The target is a DUF4260 family protein from Streptomyces. Its site combines a largely hydrophobic helical surface with loops that expose backbone groups and aromatic side chains.

Target sequence: MRRRTAWTYRTPWGRTLSATAGLAALYAGVRLGGPRDRLLWTCAVLPDVALLYGAASAPTFDPLPRYAVRPYNVLHSPGVPLVLLGAARAVRSRRPAVAACGWLAHIAVDRAWGYGPRAADGSRL

The binder is a nanobody (VHH), starting from this sequence: QVQLVESGGGLVQPGGSLRLSCVASGFTFGPIFENWFRQAPGKEREFVAGVNALVDKTYYADSVKGRFTVSRDDAKNTVYLQMNSLKPEDTGVYYCKRETLFPFDPLWGQGTQVTVSS

The two are predicted to dock like this:
Amino acid sequence: MRRRTAWTYRTPWGRTLSATAGLAALYAGVRLGGPRDRLLWTCAVLPDVALLYGAASAPTFDPLPRYAVRPYNVLHSPGVPLVLLGAARAVRSRRPAVAACGWLAHIAVDRAWGYGPRAADGSRL
Amino acid sequence: QVQLVESGGGLVQPGGSLRLSCVASGFTFGPIFENWFRQAPGKEREFVAGVNALVDKTYYADSVKGRFTVSRDDAKNTVYLQMNSLKPEDTGVYYCKRETLFPFDPLWGQGTQVTVSS
Repeated sequence: MRRRTAWTYRTPWGRTLSATAGLAALYAGVRLGGPRDRLLWTCAVLPDVALLYGAASAPTFDPLPRYAVRPYNVLHSPGVPLVLLGAARAVRSRRPAVAACGWLAHIAVDRAWGYGPRAADGSRL
Repeated sequence: QVQLVESGGGLVQPGGSLRLSCVASGFTFGPIFENWFRQAPGKEREFVAGVNALVDKTYYADSVKGRFTVSRDDAKNTVYLQMNSLKPEDTGVYYCKRETLFPFDPLWGQGTQVTVSS
């Protein structure tokens, strides 16, 4: 499953589409919450807490320490933010959608820069 | 655009000392890891010493512990490797490597030759 999305961060045109998706997510987030919305920008930077968590006891990000691999992959996968986007309608609130936009934008920008998920040993895929 | 330039290598007798410098030119957004590697002819590149700037902790390969010291001078954007009690097995090309939070692709220098020989 996850290797089937490698084109989004390994091919030039895939990275271009990822960059476009990131800009679109940011635009939507700004439209929903405003350009100064704290939730938007918190969720746009928050996934990299997993990198800082890994950095706490390691000399490098590659390989990432094993204890940080799953947190990194979960925070850099679109599953949870997509659930939040869907849940916004169920709870009749824009707040989950604003959070999802920031979070998805982070993931998409990472893909645009060639960053993807990590293997179980912490190496880049 | 950031480039790393190593300097301070040379020929030294066993028991001698050298101080390597790694200067970063250009701007980086908060370096997290600043590491030294070395490569002897016919061998793979191996970790020597490094700094995790996030937690201010240094790391050393077992083969160099007690002999080498890594340090930083943030004002000069420079990382140093003080190498004391040098041995012939320390011979090789020494590279510096820098990692930042974003972009976190590592930067490598071009290397500086260290030769320990009588």

Numbering runs sequentially along each chain and follows no antibody scheme. All structures and effects on binding are computed, and none has been measured.

At the start, the binder's CDR1 and CDR2 gather around target residues A55 to F61. CDR3 shares the end of that stretch and reaches target L51, W113 and Y115.

## Mutant 1: F33L

The F33L mutant's predicted grip on the target is looser than before. In CDR1, F33 lies against target A55, A58, P59, T60 and F61. Leucine yields no reliable bound arrangement, perhaps because a smaller, branched side chain cannot cover the loop as the flat ring does. The starting design remains the running best.

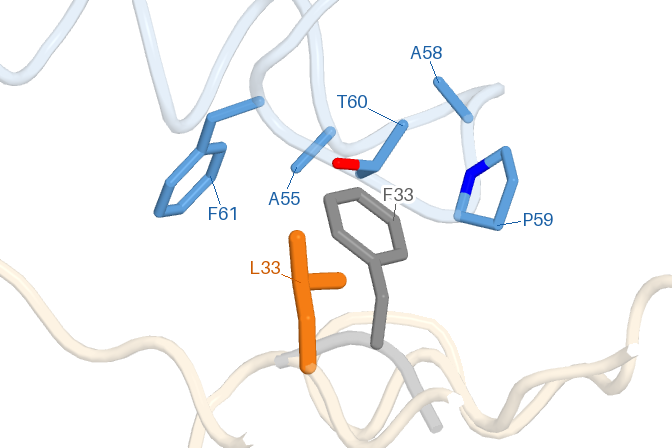
F33L beside target A55, A58, P59, T60 and F61, with the old side chain gray, the new one orange and target residues blue. Only one of the repeated predictions is pictured each time, with dashes for its possible hydrogen bonds; the text goes by what most predictions agree on, which may be fewer bonds.

## Mutant 2: F33W

With F33W in place, the binder is predicted to underperform the running best. Tryptophan keeps an aromatic face for the loop that F33 touches, yet its placement on the target is uncertain. The larger ring system may not fit the space, and F33 stays.

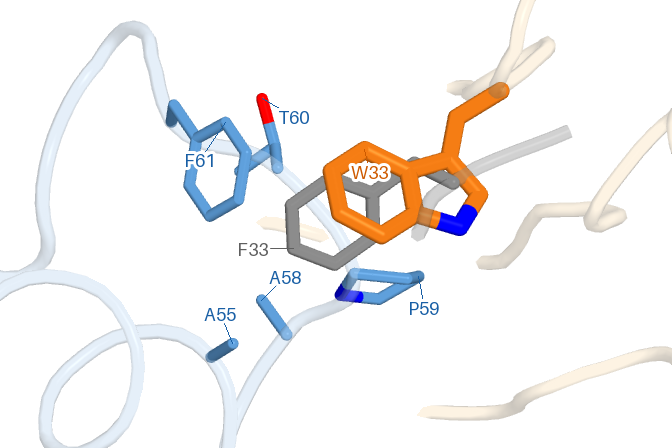
F33W with target A55, A58, P59, T60 and F61.

## Mutant 3: F104G

The F104G mutation seems to do little to predicted binding. In CDR3, F104 contacts target L51, F61, Y115 and R118, while its backbone hydrogen-bonds to Y115. Glycine keeps only that bond. Binder L101 gains contact with target L52, but binder F102 leaves target W113 and binder D105 loses its salt bridge to target R124. The phenyl ring apparently adds little net benefit, though the mutation is not kept.

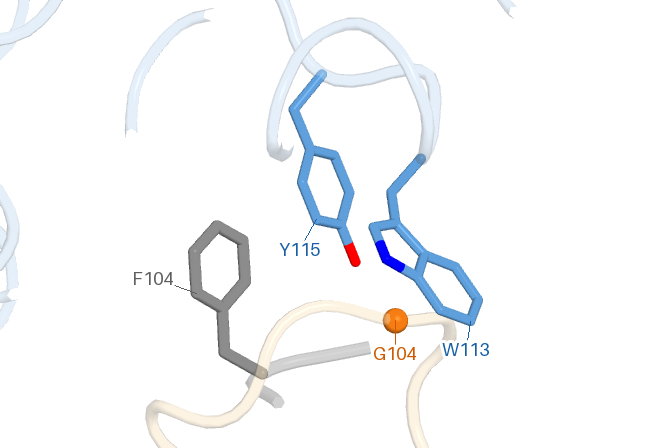
F104G near target W113 and Y115, with the old binder overlaid on the new pose.

## Mutant 4: E99R

The E99R mutant holds the target more loosely in the prediction. E99, in CDR3, rests against target T60 and hydrogen-bonds to both T60 and the backbone of F61. Arginine leaves the pose unresolved. Replacing an acceptor with a longer, positively charged donor probably forfeits those bonds, and E99 is retained.

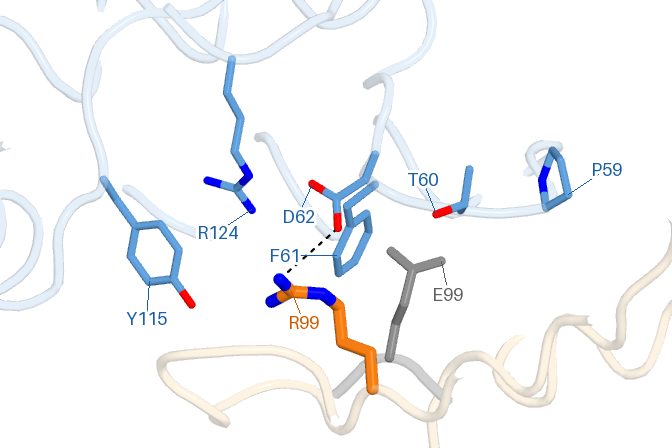
E99R among target P59, T60, F61, D62, Y115 and R124.

## Mutant 5: Y59F

With Y59F in place, the binder is expected to roughly match the running best. This CDR2 ring still lies on target A58 and P59 and now also reaches S57, suggesting that the hydroxyl is dispensable here. Elsewhere, binder L54, F104 and D105 lose their respective contacts with target L52, F61 and R124. Y59 stays.

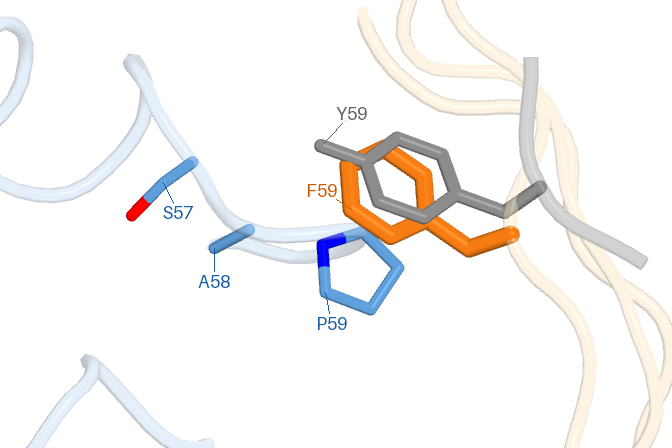
Y59F beside target S57, A58 and P59.

## Mutant 6: N35D

The N35D mutation seems to hurt modeled binding. N35, in CDR1, hydrogen-bonds to the backbone of target P59, whereas aspartate gives no dependable complex. Proline's backbone offers only a carbonyl acceptor, so the likely problem is that aspartate cannot donate as asparagine does. The mutation is dropped.

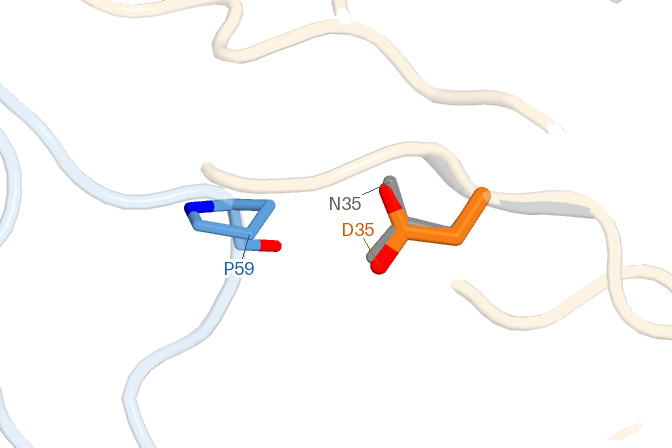
N35D near target P59, with the mutant overlaid on the earlier design's pose.

## Mutant 7: F33Y

The F33Y mutant's computed grip is looser than that of the running best. Only a hydroxyl is added to the ring nestled against target A55 and A58 through F61, yet the binder can no longer be placed with confidence. That spot may have neither room nor a partner for a polar group. F33 stays.

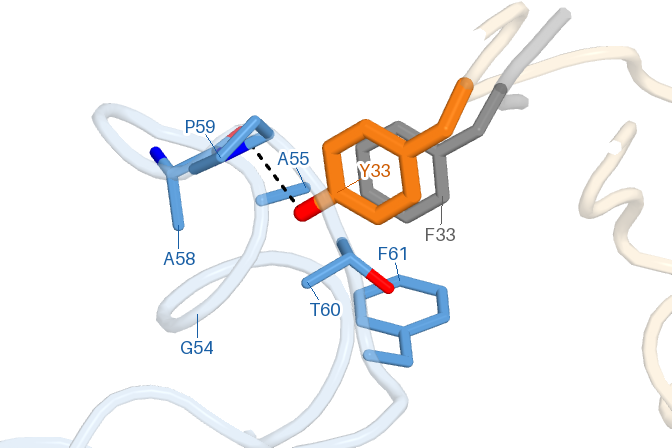
F33Y with target G54, A55, A58, P59, T60 and F61.

## Mutant 8: I32Y

With I32Y in place, the binder is predicted to fall short of the running best. I32, in CDR1, makes a hydrophobic contact with target F61. Tyrosine could in principle stack on that ring, but no trustworthy pose emerges, possibly because it is too bulky. I32 is kept.

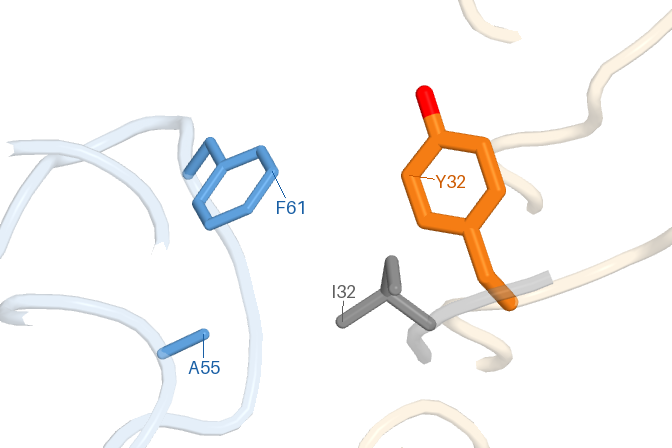
I32Y beside target A55 and F61.

## Mutant 9: V55I

The V55I mutation seems to leave predicted binding about the same. V55, in CDR2, only grazes target A56, and isoleucine brushes both A55 and A56. An extra methyl group at the rim probably buries too little surface to matter. The starting design is still the running best.

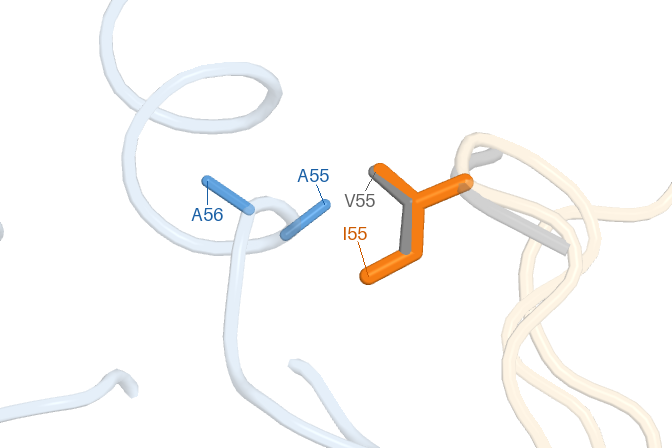
V55I beside target A55 and A56.

## Mutant 10: T100F

The T100F mutant's predicted grip is tighter than before. Both the old and new side chains at this CDR3 position merely skim target F61, so direct contact does not explain the gain. Binder D105 acquires a hydrogen bond to target Y115, which may reflect a change in how CDR3 sits. T100F is carried forward.

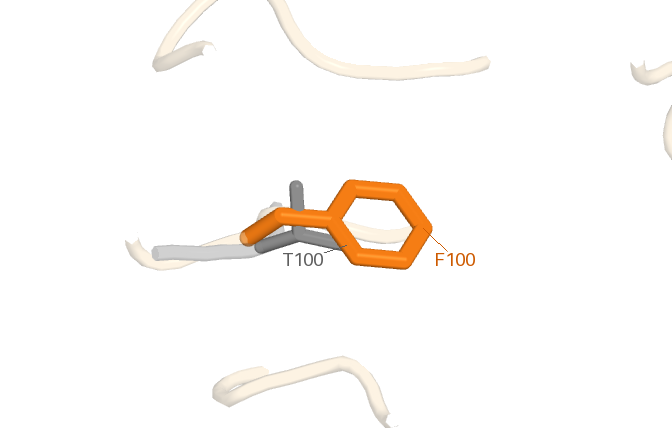
T100F, with no target residue near enough to be drawn.

## Mutant 11: F104Y

With F104Y in place, the binder is predicted to outperform the running best. In the T100F design, F104 lies against target Y115 and bonds to it through the backbone. Tyrosine keeps both interactions, contacts target L51, F61, R118 and R124, and hydrogen-bonds to Y72 and R118. Binder V55 and E99 also settle against target A56 and F61, respectively.

Since glycine roughly matches phenylalanine in the starting design, the benefit plausibly comes from a hydroxyl that anchors the ring among polar neighbors. F104Y joins T100F in the running best.

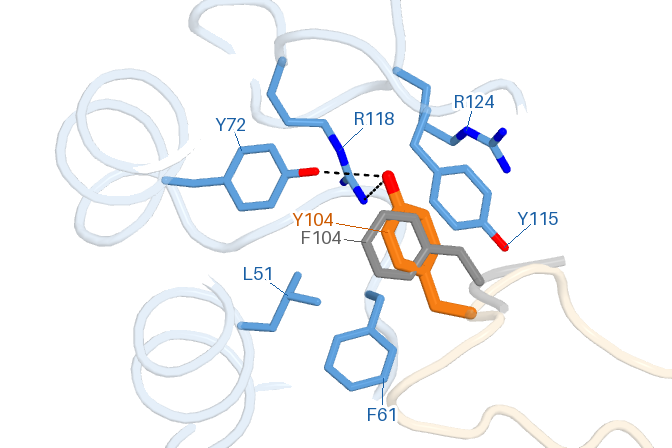
F104Y among target L51, F61, Y72, Y115, R118 and R124.

## Mutant 12: N52W

The N52W mutation seems to hurt predicted binding badly. N52, in CDR2, hydrogen-bonds to the backbone of target A55 and A58. Tryptophan trades these bonds for nonpolar contact with target L52 and A55, both of which binder L54 loses, and binder F33 parts from target A58.

Binder F47 and Y59 gain contact with target P59, and Y59 bonds to the backbone of target A55, but this does not compensate. The large ring appears to displace its neighbors while removing a polar anchor. N52 stays.

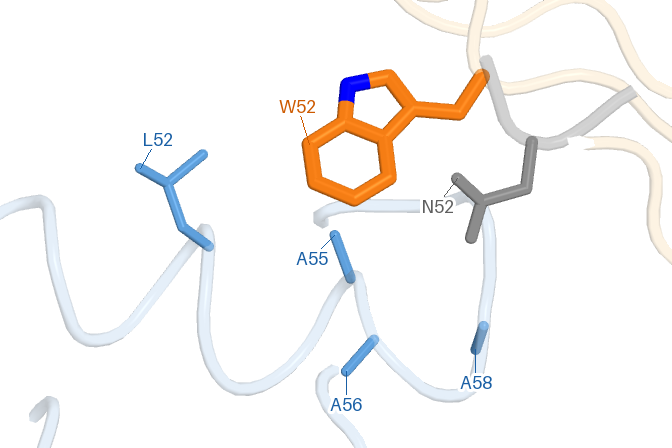
N52W with target L52, A55, A56 and A58.

## Mutant 13: F102Y

The F102Y mutant's modeled hold on the target is looser than before. In the running best, this CDR3 ring sits against target V109, W113 and Y115. Tyrosine keeps those contacts and adds a hydrogen bond to target D110, so the contacts alone do not explain the loss. Stripping water from the hydroxyl and carboxylate may cost more than the bond returns. F102 is retained.

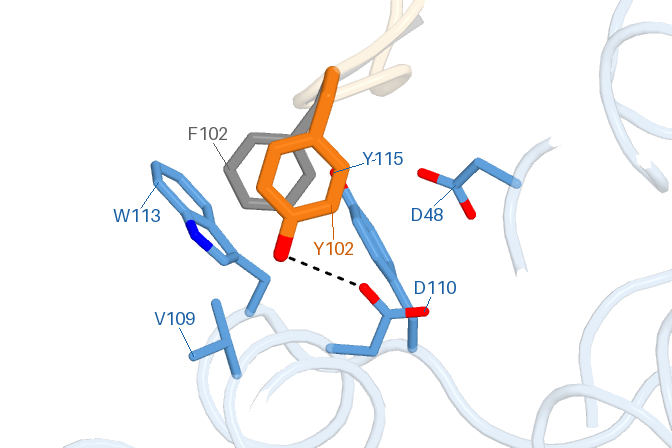
F102Y among target D48, V109, D110, W113 and Y115.

## Mutant 14: D105L

With D105L in place, the binder is expected to outperform the running best. D105, in CDR3, touches target Y115, hydrogen-bonds to it through side chain and backbone, and forms a salt bridge with target R124. Leucine only brushes Y115. Binder F102 also leaves target W113 and Y115, and binder Y104 loses its bond to target Y72.

In return, binder framework residue F47 meets target P59, while binder Y59 rests on target A58 and bonds to its backbone. The gain may come from better seating on that loop, or from no longer desolvating a charge. D105L is carried forward.

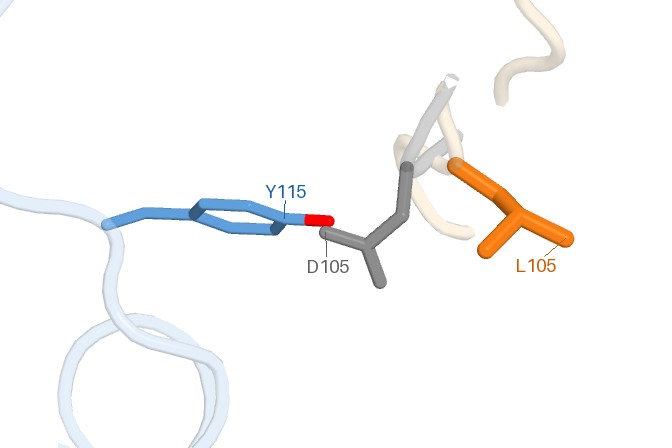
D105L near target Y115, with the old binder overlaid on the new pose.

## Mutant 15: P106D

The P106D mutation seems to weaken computed binding. P106, in CDR3, lightly touches target Y115, and aspartate makes no lasting contact. Binder P103 and Y104 gain contacts with target Y115 and W113, respectively, but binder E99 and L101 lose packing against target F61, and binder L54 leaves target L52. Proline's rigidity may help hold CDR3 in shape, and P106 stays.

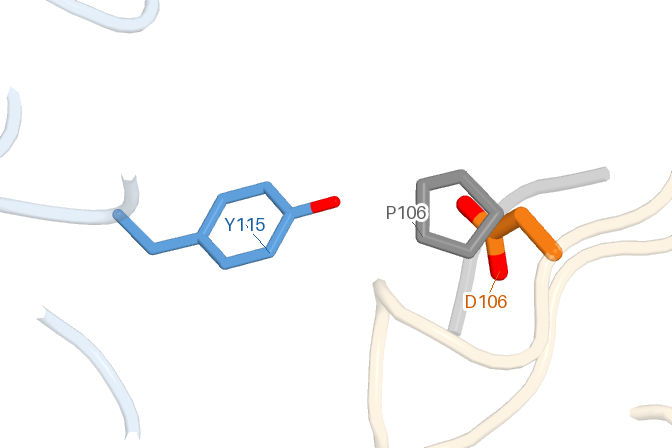
P106D near target Y115.

## Mutant 16: F33Q

The F33Q mutant's predicted grip is far looser than before. A flexible, polar amide replaces the ring spanning target A55 and A58 through F61, and no credible pose results. Together with leucine, tryptophan and tyrosine, this suggests that the spot selects for both the shape and the nonpolar character of phenylalanine. The mutation is discarded.

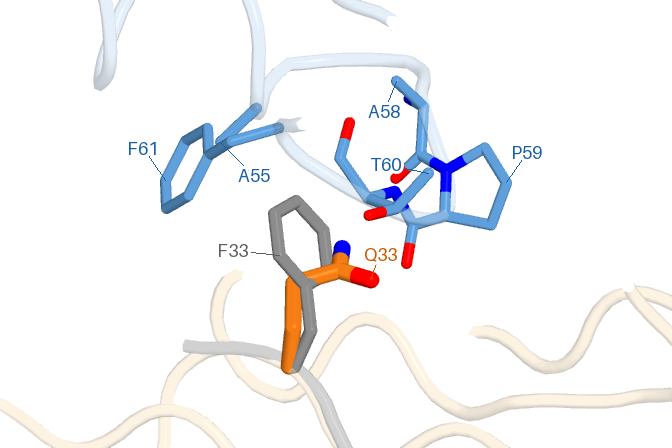
F33Q with target A55, A58, P59, T60 and F61, the mutant overlaid on the earlier design's pose.

## The final design and the target's preferences

The overall best design carries T100F, F104Y and D105L. It is predicted to bind far better than the starting design, with moderate confidence in the modeled interface.

Final sequence: QVQLVESGGGLVQPGGSLRLSCVASGFTFGPIFENWFRQAPGKEREFVAGVNALVDKTYYADSVKGRFTVSRDDAKNTVYLQMNSLKPEDTGVYYCKREFLFPYLPLWGQGTQVTVSS

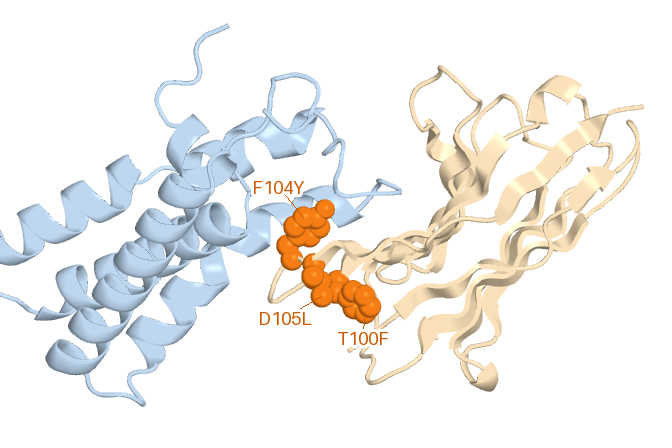
The whole final complex, with the target pale blue, the binder pale orange and the side chains changed by T100F, F104Y and D105L as orange spheres.

The predictions favor a binder that encloses target A55 through F61 with closely fitted side chains. Binder F33 is central, supported by I32, F47 and an aromatic ring at 59. The preferred polar anchors are asparagines at binder 35 and 52 and glutamate at 99, all bonding to the target backbone.

On the helical surface, the favored design uses nonpolar residues: binder L54 on target L52 and A55, binder L101 on target D48, L51 and L52, and binder F102, which ends up against target V45 and D48. Tyrosine is preferred at binder 104, where it finally contacts target L51, F61 and Y115 and hydrogen-bonds to R124. Binder F100, L105 and P106 are favored despite little direct contact, perhaps because they shape CDR3.

The predictions argue against resizing or adding polarity to binder F33, placing large rings at 32 or 52, reversing the charge at 99, and introducing aspartate at 35 or 106. They also give no automatic reward for polar contacts: the design fares better without the hydroxyl at 102 or the salt-bridging aspartate at 105.